Editing a nanobody against a Rieske protein

The site posed a problem of mixed chemistry. It ran from strands bearing both charged and hydrophobic side chains into loops containing histidine, cysteine, methionine and asparagine. A binder had to cover the nonpolar patches while offering partners to any polar groups it took away from water. The target was a Rieske (2Fe-2S) protein from the Terrabacteria group, possibly a single domain of it, and the binder was a 120-residue nanobody. All structures and binding changes were computed, not measured in the lab.

Target sequence: MAEFITVAATSDVEEGAAKAFEVKGAEVAVARSGSALYAFSDICTHRHCNLSMGGEIDGTTIRCECHGSMFSMETGEVIEGPATEAIKTYGVREQDGQIQVEA

Starting binder: QVQLQESGGGLVQPGGSLRLSCAASGSISGIIRMGWYRQTPGNQRELVATIMDSGRTAYADSLKGRFTISRENAENTVYLQMNSLKPEDTAIYYCKYLVELGPDYDYTYWGQGTQVTVSS

A model of the two together, with the target as the first chain:
Amino acid sequence: MAEFITVAATSDVEEGAAKAFEVKGAEVAVARSGSALYAFSDICTHRHCNLSMGGEIDGTTIRCECHGSMFSMETGEVIEGPATEAIKTYGVREQDGQIQVEA
Amino acid sequence: QVQLQESGGGLVQPGGSLRLSCAASGSISGIIRMGWYRQTPGNQRELVATIMDSGRTAYADSLKGRFTISRENAENTVYLQMNSLKPEDTAIYYCKYLVELGPDYDYTYWGQGTQVTVSS
């Protein structure tokens, strides 16, 4: 059964930034852009680089630093290769001063 | 059965340095990525630094260049050099290896954790 799991305080993920956490055995990135939060697999599907580590956030997209694959943070779909597979997305919310991921 | 063992943690004053080590017991092949996470009570493990089999390194932005990850391939060892330590760096630090065991079969090994305490 899915549940909301606290990963950070609201202030811990700043605008335009991402952090990654281990959540129920998965590597999950949490990013803030335009006052919205997004949660998605931190693993670029091209070569396993961590998207949160130097990834470029622009609007609702994140670009992997390693080879430039670009994904939607909303849907996980590949916008630009070399990656060809989507990344998983997760529910995310702010509640009681905490960021929580649904996993 | 591969096991990971961290060492190098301890008590240090603010501004000090520590070097963490993580070694695998026995032979291990197919390592895709090694990394360091840290955990404070009541929270999930947060990614700190990562190094790919290619040698590419990356760090959490909050570290502001204070930490350096490195590896020694001959002994499957990963290191985390932590400089300019602050009280907020106090946590249990875990190493993690991501290993490809076969086609479409990856496996994660975690270390036992080593305590880093930065006193005020």

Residues were numbered sequentially along each chain, without an antibody numbering scheme. In the starting model, the binder's framework lay along the target's strands, with binder Arg45 and Leu47 hydrogen bonded, backbone to backbone, to target Glu22 and Ala20. The binding loops CDR1 and CDR2 faced the target's loops, and Lys96 of CDR3 paired with target Glu27. Every edit was made in the binder, on the best design so far, and judged against that design.

Design 1. Following p.Met52Lys/p.Arg56Lys in CDR2, the binder was predicted to bind less tightly. Met52 had rested against target His48 and Cys49, whereas Lys52 lay against Cys49 and Cys66. Lys56 preserved the salt bridge that arginine had made with target Glu65 but lost its contact with Cys66. A positive charge at 52 may have suited this largely uncharged patch poorly, although the two edits could not be separated. The starting binder remained the best design so far.

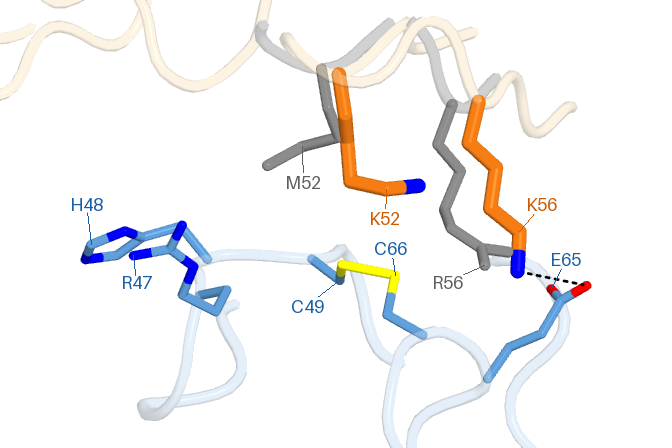
The p.Met52Lys/p.Arg56Lys edits near target His48, Cys49, Glu65 and Cys66, with old side chains in gray, new ones in orange and target residues in blue. Each close-up shows one of several predicted models, with close polar atoms joined by dashes; only those that persist from model to model count as bonds in the text.

Design 2. The CDR2 pair p.Thr50Ala/p.Ala58Pro was expected to lower affinity for the target. Thr50 had grazed target Asn50 and Met53, and the shorter alanine reached only Asn50. Pro58 sat against Met53 as alanine had. The contacts changed too little to explain the loss, though proline's rigid ring and missing backbone NH could have strained the binder locally. Neither edit was kept.

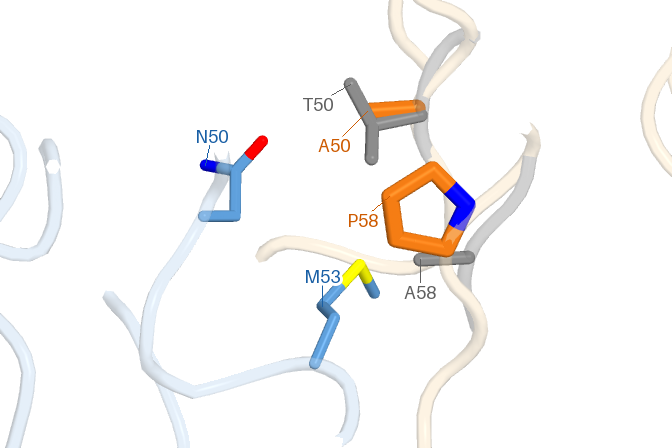
The p.Thr50Ala/p.Ala58Pro edits beside target Asn50 and Met53.

Design 3. According to the prediction, p.Arg33Tyr/p.Asp106Thr made the binder far worse at holding the target. Arg33 in CDR1 had formed a salt bridge with target Glu27 and hydrogen bonds to Asn50 and the His48 backbone. Tyrosine gave these up and leaned on target Ile43 instead. In CDR3, Thr106 only brushed target His48, as aspartate had. The lost polar contacts were the likelier cause, since a neutral ring cannot reproduce the charge and hydrogen bonding of an arginine tip. The pair was discarded.

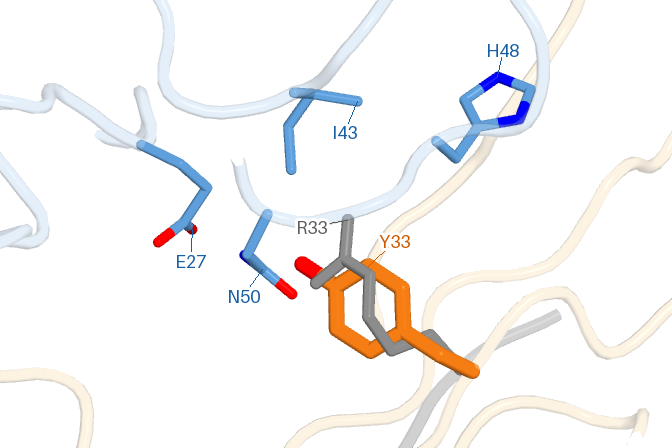
The p.Arg33Tyr edit among target Glu27, Ile43, His48 and Asn50.

Design 4. As for p.Ile32Glu/p.Arg33Gly in CDR1, the modelled binder ended up binding about as well as before. Glycine lost all of arginine's steady contacts. Glu32, however, kept isoleucine's contact with target His48 and added a hydrogen bond to it, while framework Tyr37 settled against target Phe21, Glu22 and Glu27. These gains may have offset the loss, so the result did not show that the side chain at 33 was unimportant. The starting binder was retained.

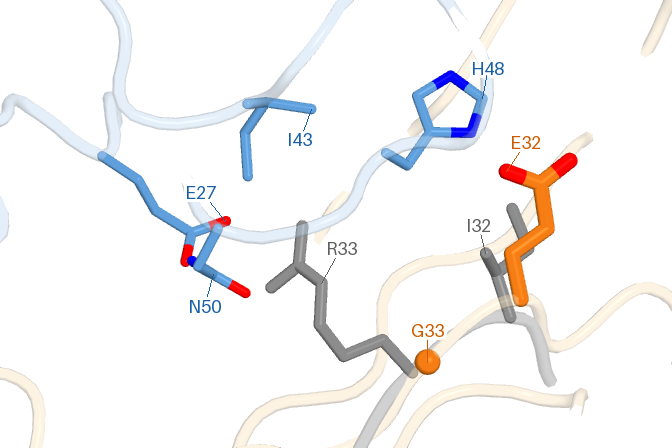
The p.Ile32Glu/p.Arg33Gly edits with target Glu27, Ile43, His48 and Asn50.

Design 5. The combination p.Met52Ile/p.Lys96Arg was expected to weaken binding. Isoleucine, shorter than methionine and branched near the backbone, lost steady contact with target His48 and Cys49. Arg96 kept lysine's salt bridge to target Glu27 and also lay against that residue, but binder Arg33 lost its own bridge to it. The arginines may have competed for the same carboxylate, and the change at 52 may also have contributed. Both edits were dropped.

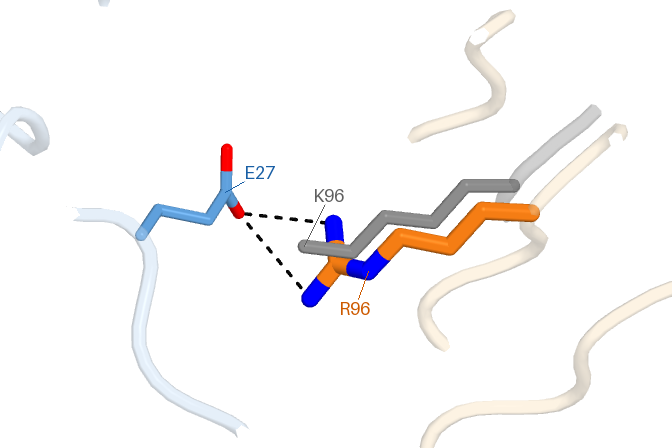
The p.Lys96Arg edit facing target Glu27.

Design 6. Following p.Ala58Asn alone, the binder was predicted to bind much less tightly. Asn58 maintained alanine's contact with target Met53 and added hydrogen bonds to the Met53 backbone and to Glu65. The contacts therefore did not explain the outcome. One possibility was that a larger group fitted badly here, and that the new bonds did not repay the cost of taking an amide out of water. Ala58 stayed.

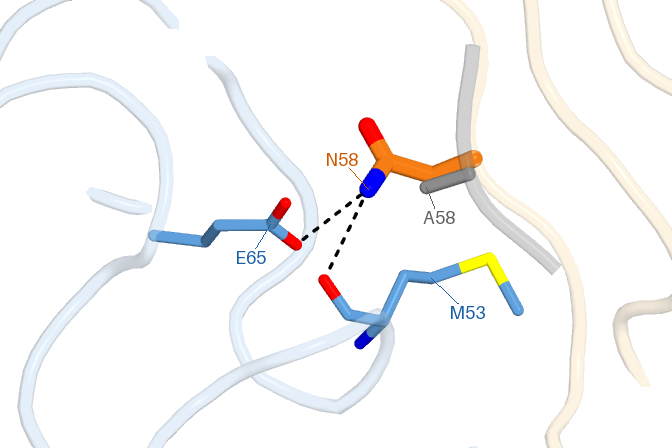
The p.Ala58Asn edit next to target Met53 and Glu65.

Design 7. The pair p.Arg33Lys/p.Asp106Glu was expected to raise affinity for the target. Lys33 preserved the hydrogen bonds to target Asn50 and the His48 backbone. It gave up arginine's packing against Asn50 and the salt bridge to Glu27, which still had binder Lys96 as a partner. Glu106, a methylene longer than aspartate, turned a glancing contact with target His48 into a hydrogen bond. Either edit could have supplied the gain. Both were carried forward in the new best design so far.

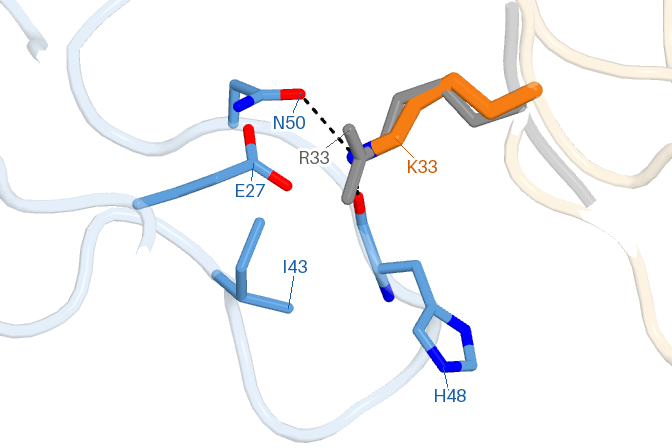
The p.Arg33Lys edit among target Glu27, Ile43, His48 and Asn50.

Design 8. According to the prediction, p.Gly30Asn made the binder no better or worse at holding the target. Neither glycine nor asparagine made steady contact from this CDR1 position, so the added amide presumably faced solvent. Design 7 remained the best design so far.

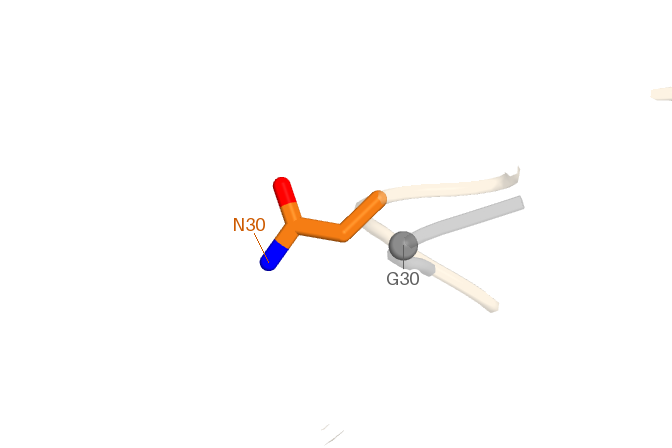
The p.Gly30Asn edit, with no target residue close enough to be drawn.

Design 9. With p.Lys33Leu/p.Lys96Tyr, the modelled binder ended up binding far worse. Leucine has no side-chain donor and only skimmed target His48 and Asn50, where lysine had made hydrogen bonds. Tyr96 replaced the salt bridge to target Glu27 with marginal contact to Glu27 and Asn50. Binder Glu46 also lost its bridge to target Lys19. Binder Tyr37 and Arg45 gained packing against target Phe21 and Glu22, respectively, but this apparently could not make up for removing both positive charges near Glu27. The lysines were retained.

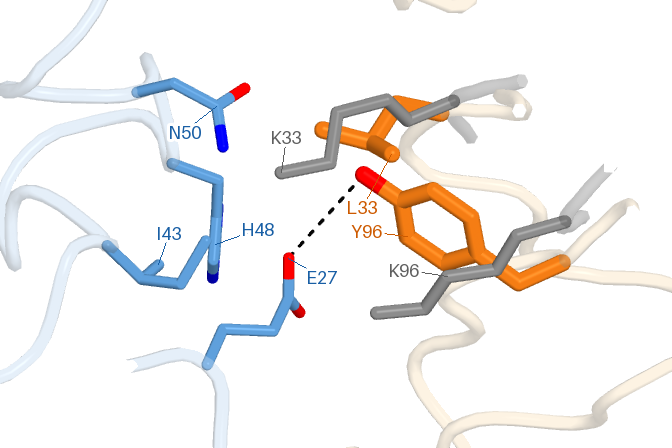
The p.Lys33Leu/p.Lys96Tyr edits with target Glu27, Ile43, His48 and Asn50.

Design 10. The edits p.Arg56Gln/p.Leu98Met were expected to leave binding as it was. In the best design so far, Arg56 lay against target Cys66 without a steady bridge to Glu65, and neutral glutamine made the same contact. In CDR3, Met98 packed against target His48, which leucine had only grazed. Unless the effects cancelled, neither the charge at 56 nor the closer fit at 98 mattered much. The pair was not adopted.

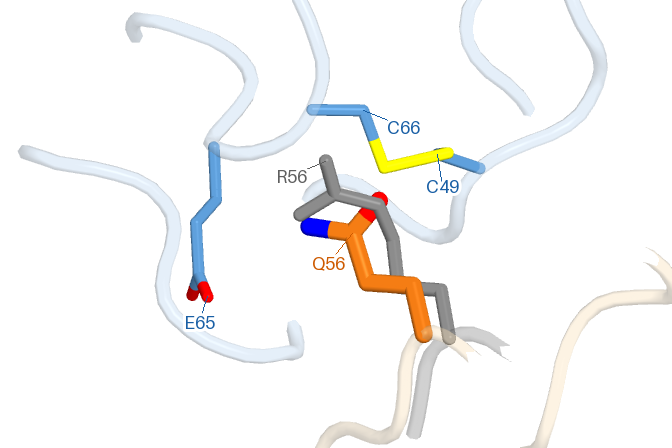
The p.Arg56Gln edit near target Cys49, Glu65 and Cys66.

Design 11. Following p.Ala58Tyr, the binder was predicted to bind less tightly. The ring extended beyond alanine's partner, target Met53, to Glu65 and Cys66, while binder Arg56 lost contact with Cys66. Binder Lys33 gained a salt bridge to target Glu27. As with asparagine, a larger residue at 58 touched more of the target and fared worse, which suggested crowding. The edit was dropped.

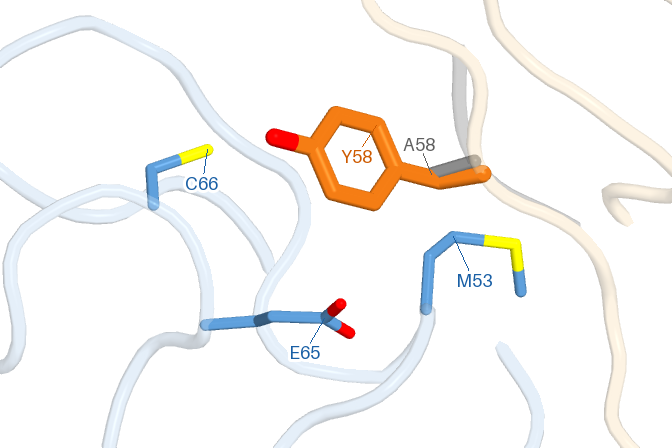
The p.Ala58Tyr edit against target Met53, Glu65 and Cys66.

Design 12. On its own, p.Lys96Arg was expected to leave affinity for the target intact. Arginine kept the salt bridge to target Glu27 and added packing against it, and binder Thr50 moved into closer contact with target Met53. Either positive side chain appeared to serve at 96. The loss in design 5 thus more probably came from Ile52, or from having arginine at both 33 and 96. Lys96 stayed.

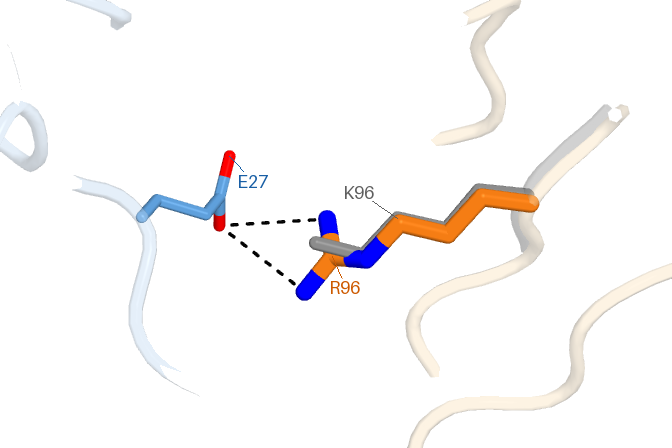
The p.Lys96Arg edit beside target Glu27.

Design 13. According to the prediction, p.Ala58Tyr/p.Glu106Asp made the binder far worse at holding the target. Tyr58 again spread over target Met53, Glu65 and Cys66, and binder Arg56 again lost Cys66. Asp106 fell short of the hydrogen bond that glutamate had made with target His48. Because Tyr58 alone had cost less, aspartate seemed poorer than glutamate in this setting, perhaps because it brought a charge near the target without a good partner. Neither edit was kept.

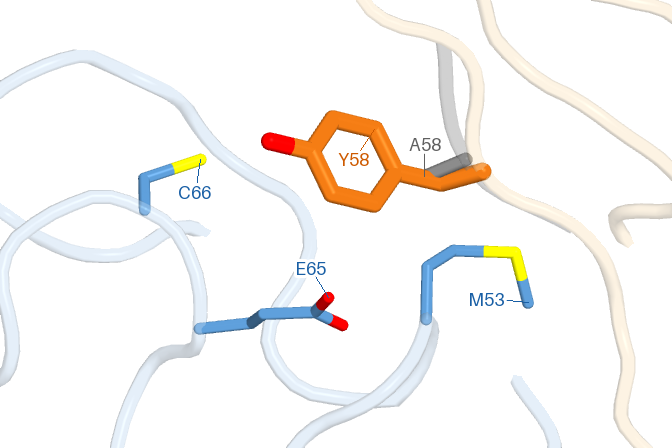
The p.Ala58Tyr edit with target Met53, Glu65 and Cys66.

Design 14. As for p.Lys33Ser/p.Thr50His, the modelled binder ended up binding far worse. Serine was too short to keep lysine's hydrogen bonds to target Asn50 and the His48 backbone. Binder His50 hydrogen bonded to target Asn50 and pressed against both Asn50 and Met53, which threonine had only brushed. Binder Tyr37 gained packing against target Phe21 and Glu27. These additions evidently did not compensate, and the bulky imidazole may itself have been a burden. Both edits were discarded.

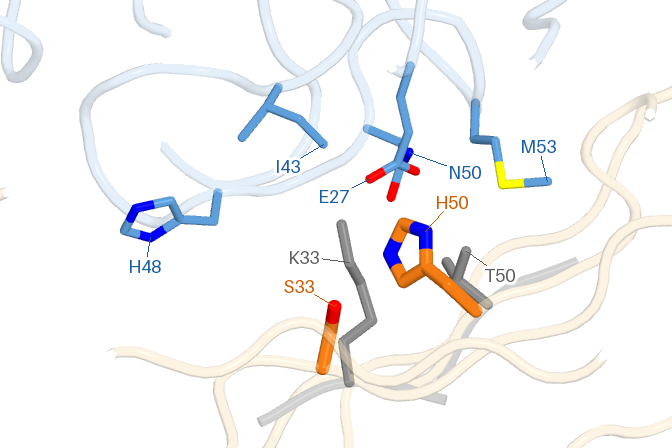
The p.Lys33Ser/p.Thr50His edits among target Glu27, Ile43, His48, Asn50 and Met53.

Design 15. The pair p.Lys33Ser/p.Lys96His was expected to weaken binding. Ser33 again had no steady contact. Histidine, shorter than lysine and mostly uncharged at neutral pH, reduced the salt bridge with target Glu27 to a slight touch. Binder Tyr37 gained contact with target Phe21 and Glu22. As in design 9, extra framework packing seemed a poor substitute for the lysines' polar contacts. Design 7 was still the best design so far.

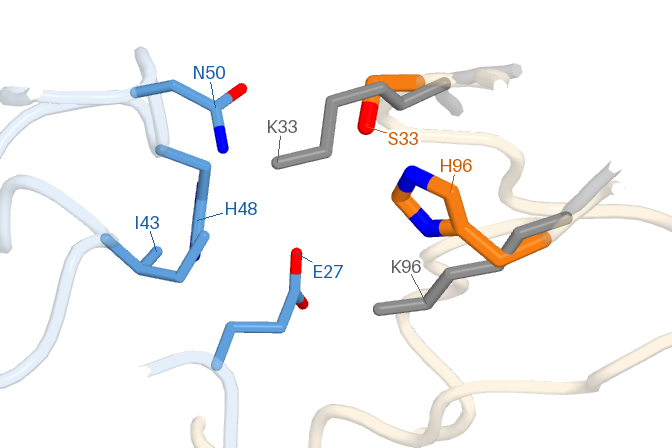
The p.Lys33Ser/p.Lys96His edits with target Glu27, Ile43, His48 and Asn50.

Design 16. Following p.Met52Glu, the binder was predicted to bind about as tightly as the best design so far. Methionine had rested on target His48, while glutamate made only light contact with His48, Cys49 and Cys66. Close hydrophobic packing at 52 was therefore apparently dispensable, which argued against lost packing alone as the explanation for designs 1 and 5. Met52 was retained.

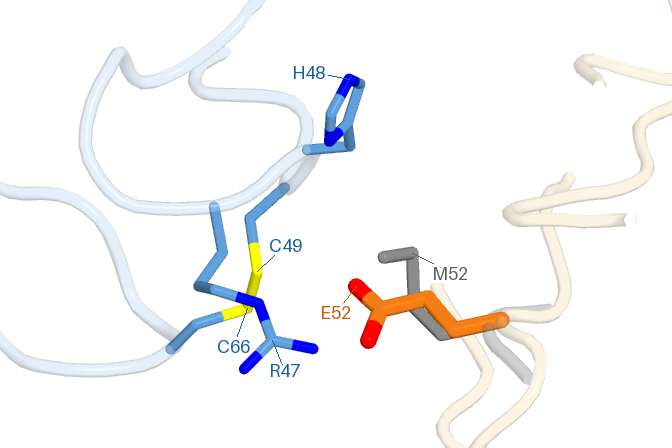
The p.Met52Glu edit near target Arg47, His48, Cys49 and Cys66.

Design 17. The single CDR2 edit p.Tyr59Lys was expected to raise affinity for the target. Tyrosine had grazed target Met53 and Gly54, and lysine grazed only Met53, so no new contact accounted for the gain. A general attraction to this acidic target, or a subtle shift in the binder's backbone, was possible. Lys59 was carried forward, making this the best design so far.

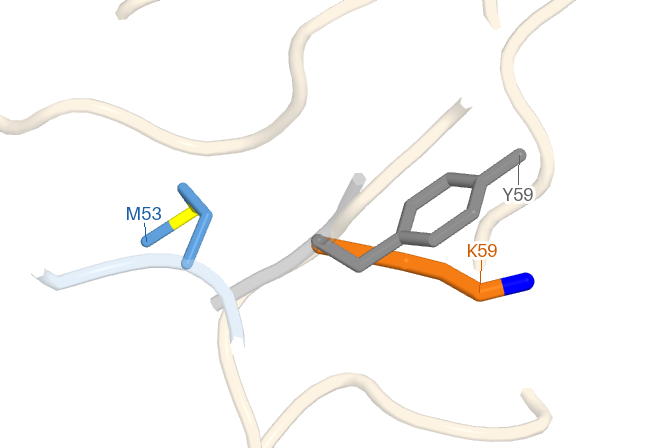
The p.Tyr59Lys edit beside target Met53.

Design 18. According to the prediction, p.Ala58Gly/p.Glu106Leu made the binder better at holding the target. Glycine loosened alanine's contact with target Met53. Leu106 only skimmed target His48, where glutamate had both packed and hydrogen bonded. Thinner contacts did not explain an improvement. Glycine fitted the apparent preference for little bulk at 58, and leucine may have avoided the cost of partly burying a carboxylate, but neither was tested alone. Both were carried forward in the new best design so far.

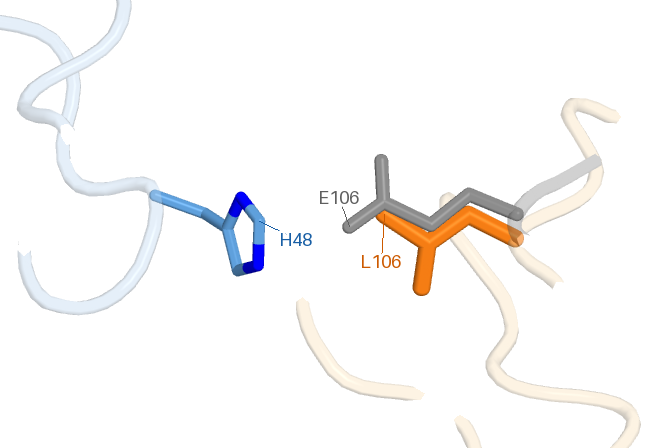
The p.Glu106Leu edit next to target His48.

Design 19. With p.Arg56Lys/p.Lys59Arg, the modelled binder ended up binding about as well as before. Lys56 kept arginine's contact with target Cys66 and added packing and a salt bridge with Glu65. Arg59 brushed target Met53, where lysine had brushed both Met53 and Gly54. Both swaps conserved charge, and the added bridge brought no net benefit, perhaps because water competed for it. The pair was not adopted.

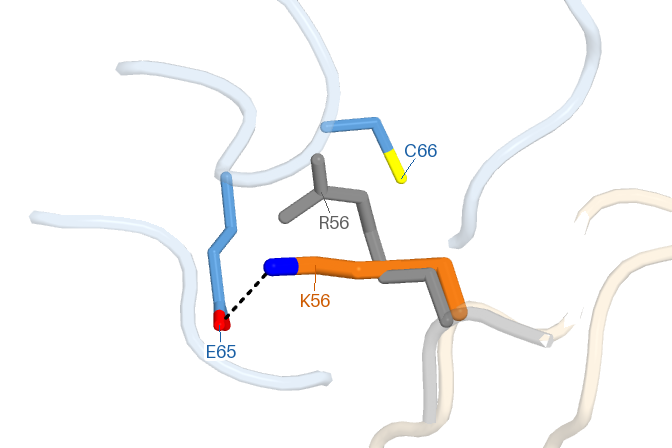
The p.Arg56Lys edit with target Glu65 and Cys66.

Design 18 was the best overall. It differed from the start by p.Arg33Lys/p.Ala58Gly/p.Tyr59Lys/p.Asp106Leu and was predicted to bind far better, with a confidently modelled interface.

Final binder: QVQLQESGGGLVQPGGSLRLSCAASGSISGIIKMGWYRQTPGNQRELVATIMDSGRTGKADSLKGRFTISRENAENTVYLQMNSLKPEDTAIYYCKYLVELGPDYLYTYWGQGTQVTVSS

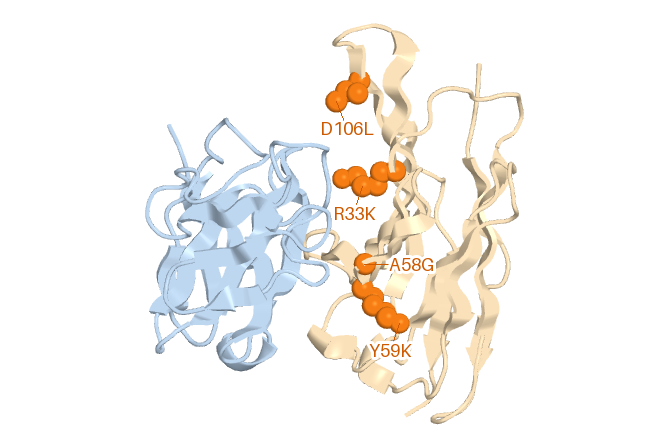
The whole final complex, with the target in pale blue, the binder in pale orange and the side chains that differ from the start as orange spheres.

The predictions favored a binder that laid its framework along the target's strands. Binder Arg45 and Leu47 paired with the backbone of target Glu22 and Ala20, with Leu47 also covering Asn50 and Met53. Binder Gln44 lay against target Ile5 and Val7, Glu46 bridged to Lys19 and rested on Phe21, Tyr37 hydrogen bonded to Glu27, and Trp110 sat against Glu22. These positions were never edited, so their importance was inferred only from the models.

In the loops, the predictions favored lysine at binder position 33, donating hydrogen bonds to target Asn50 and the His48 backbone. They also favored lysine or arginine at 96, opposite target Glu27 and, in the final model, Glu22. Position 58, beside target Met53, did best with glycine or alanine, and 59 preferred lysine to tyrosine. Leucine or glutamate at 106 featured in the improved designs, while positions 30, 52, 56 and 98 tolerated some change. The predictions disfavored larger side chains at 58, designs lacking both positive charges at 33 and 96, and generally the loss of a long donor at 33, which was tolerated only alongside Glu32. Additional contacts alone were no reliable sign of better predicted binding.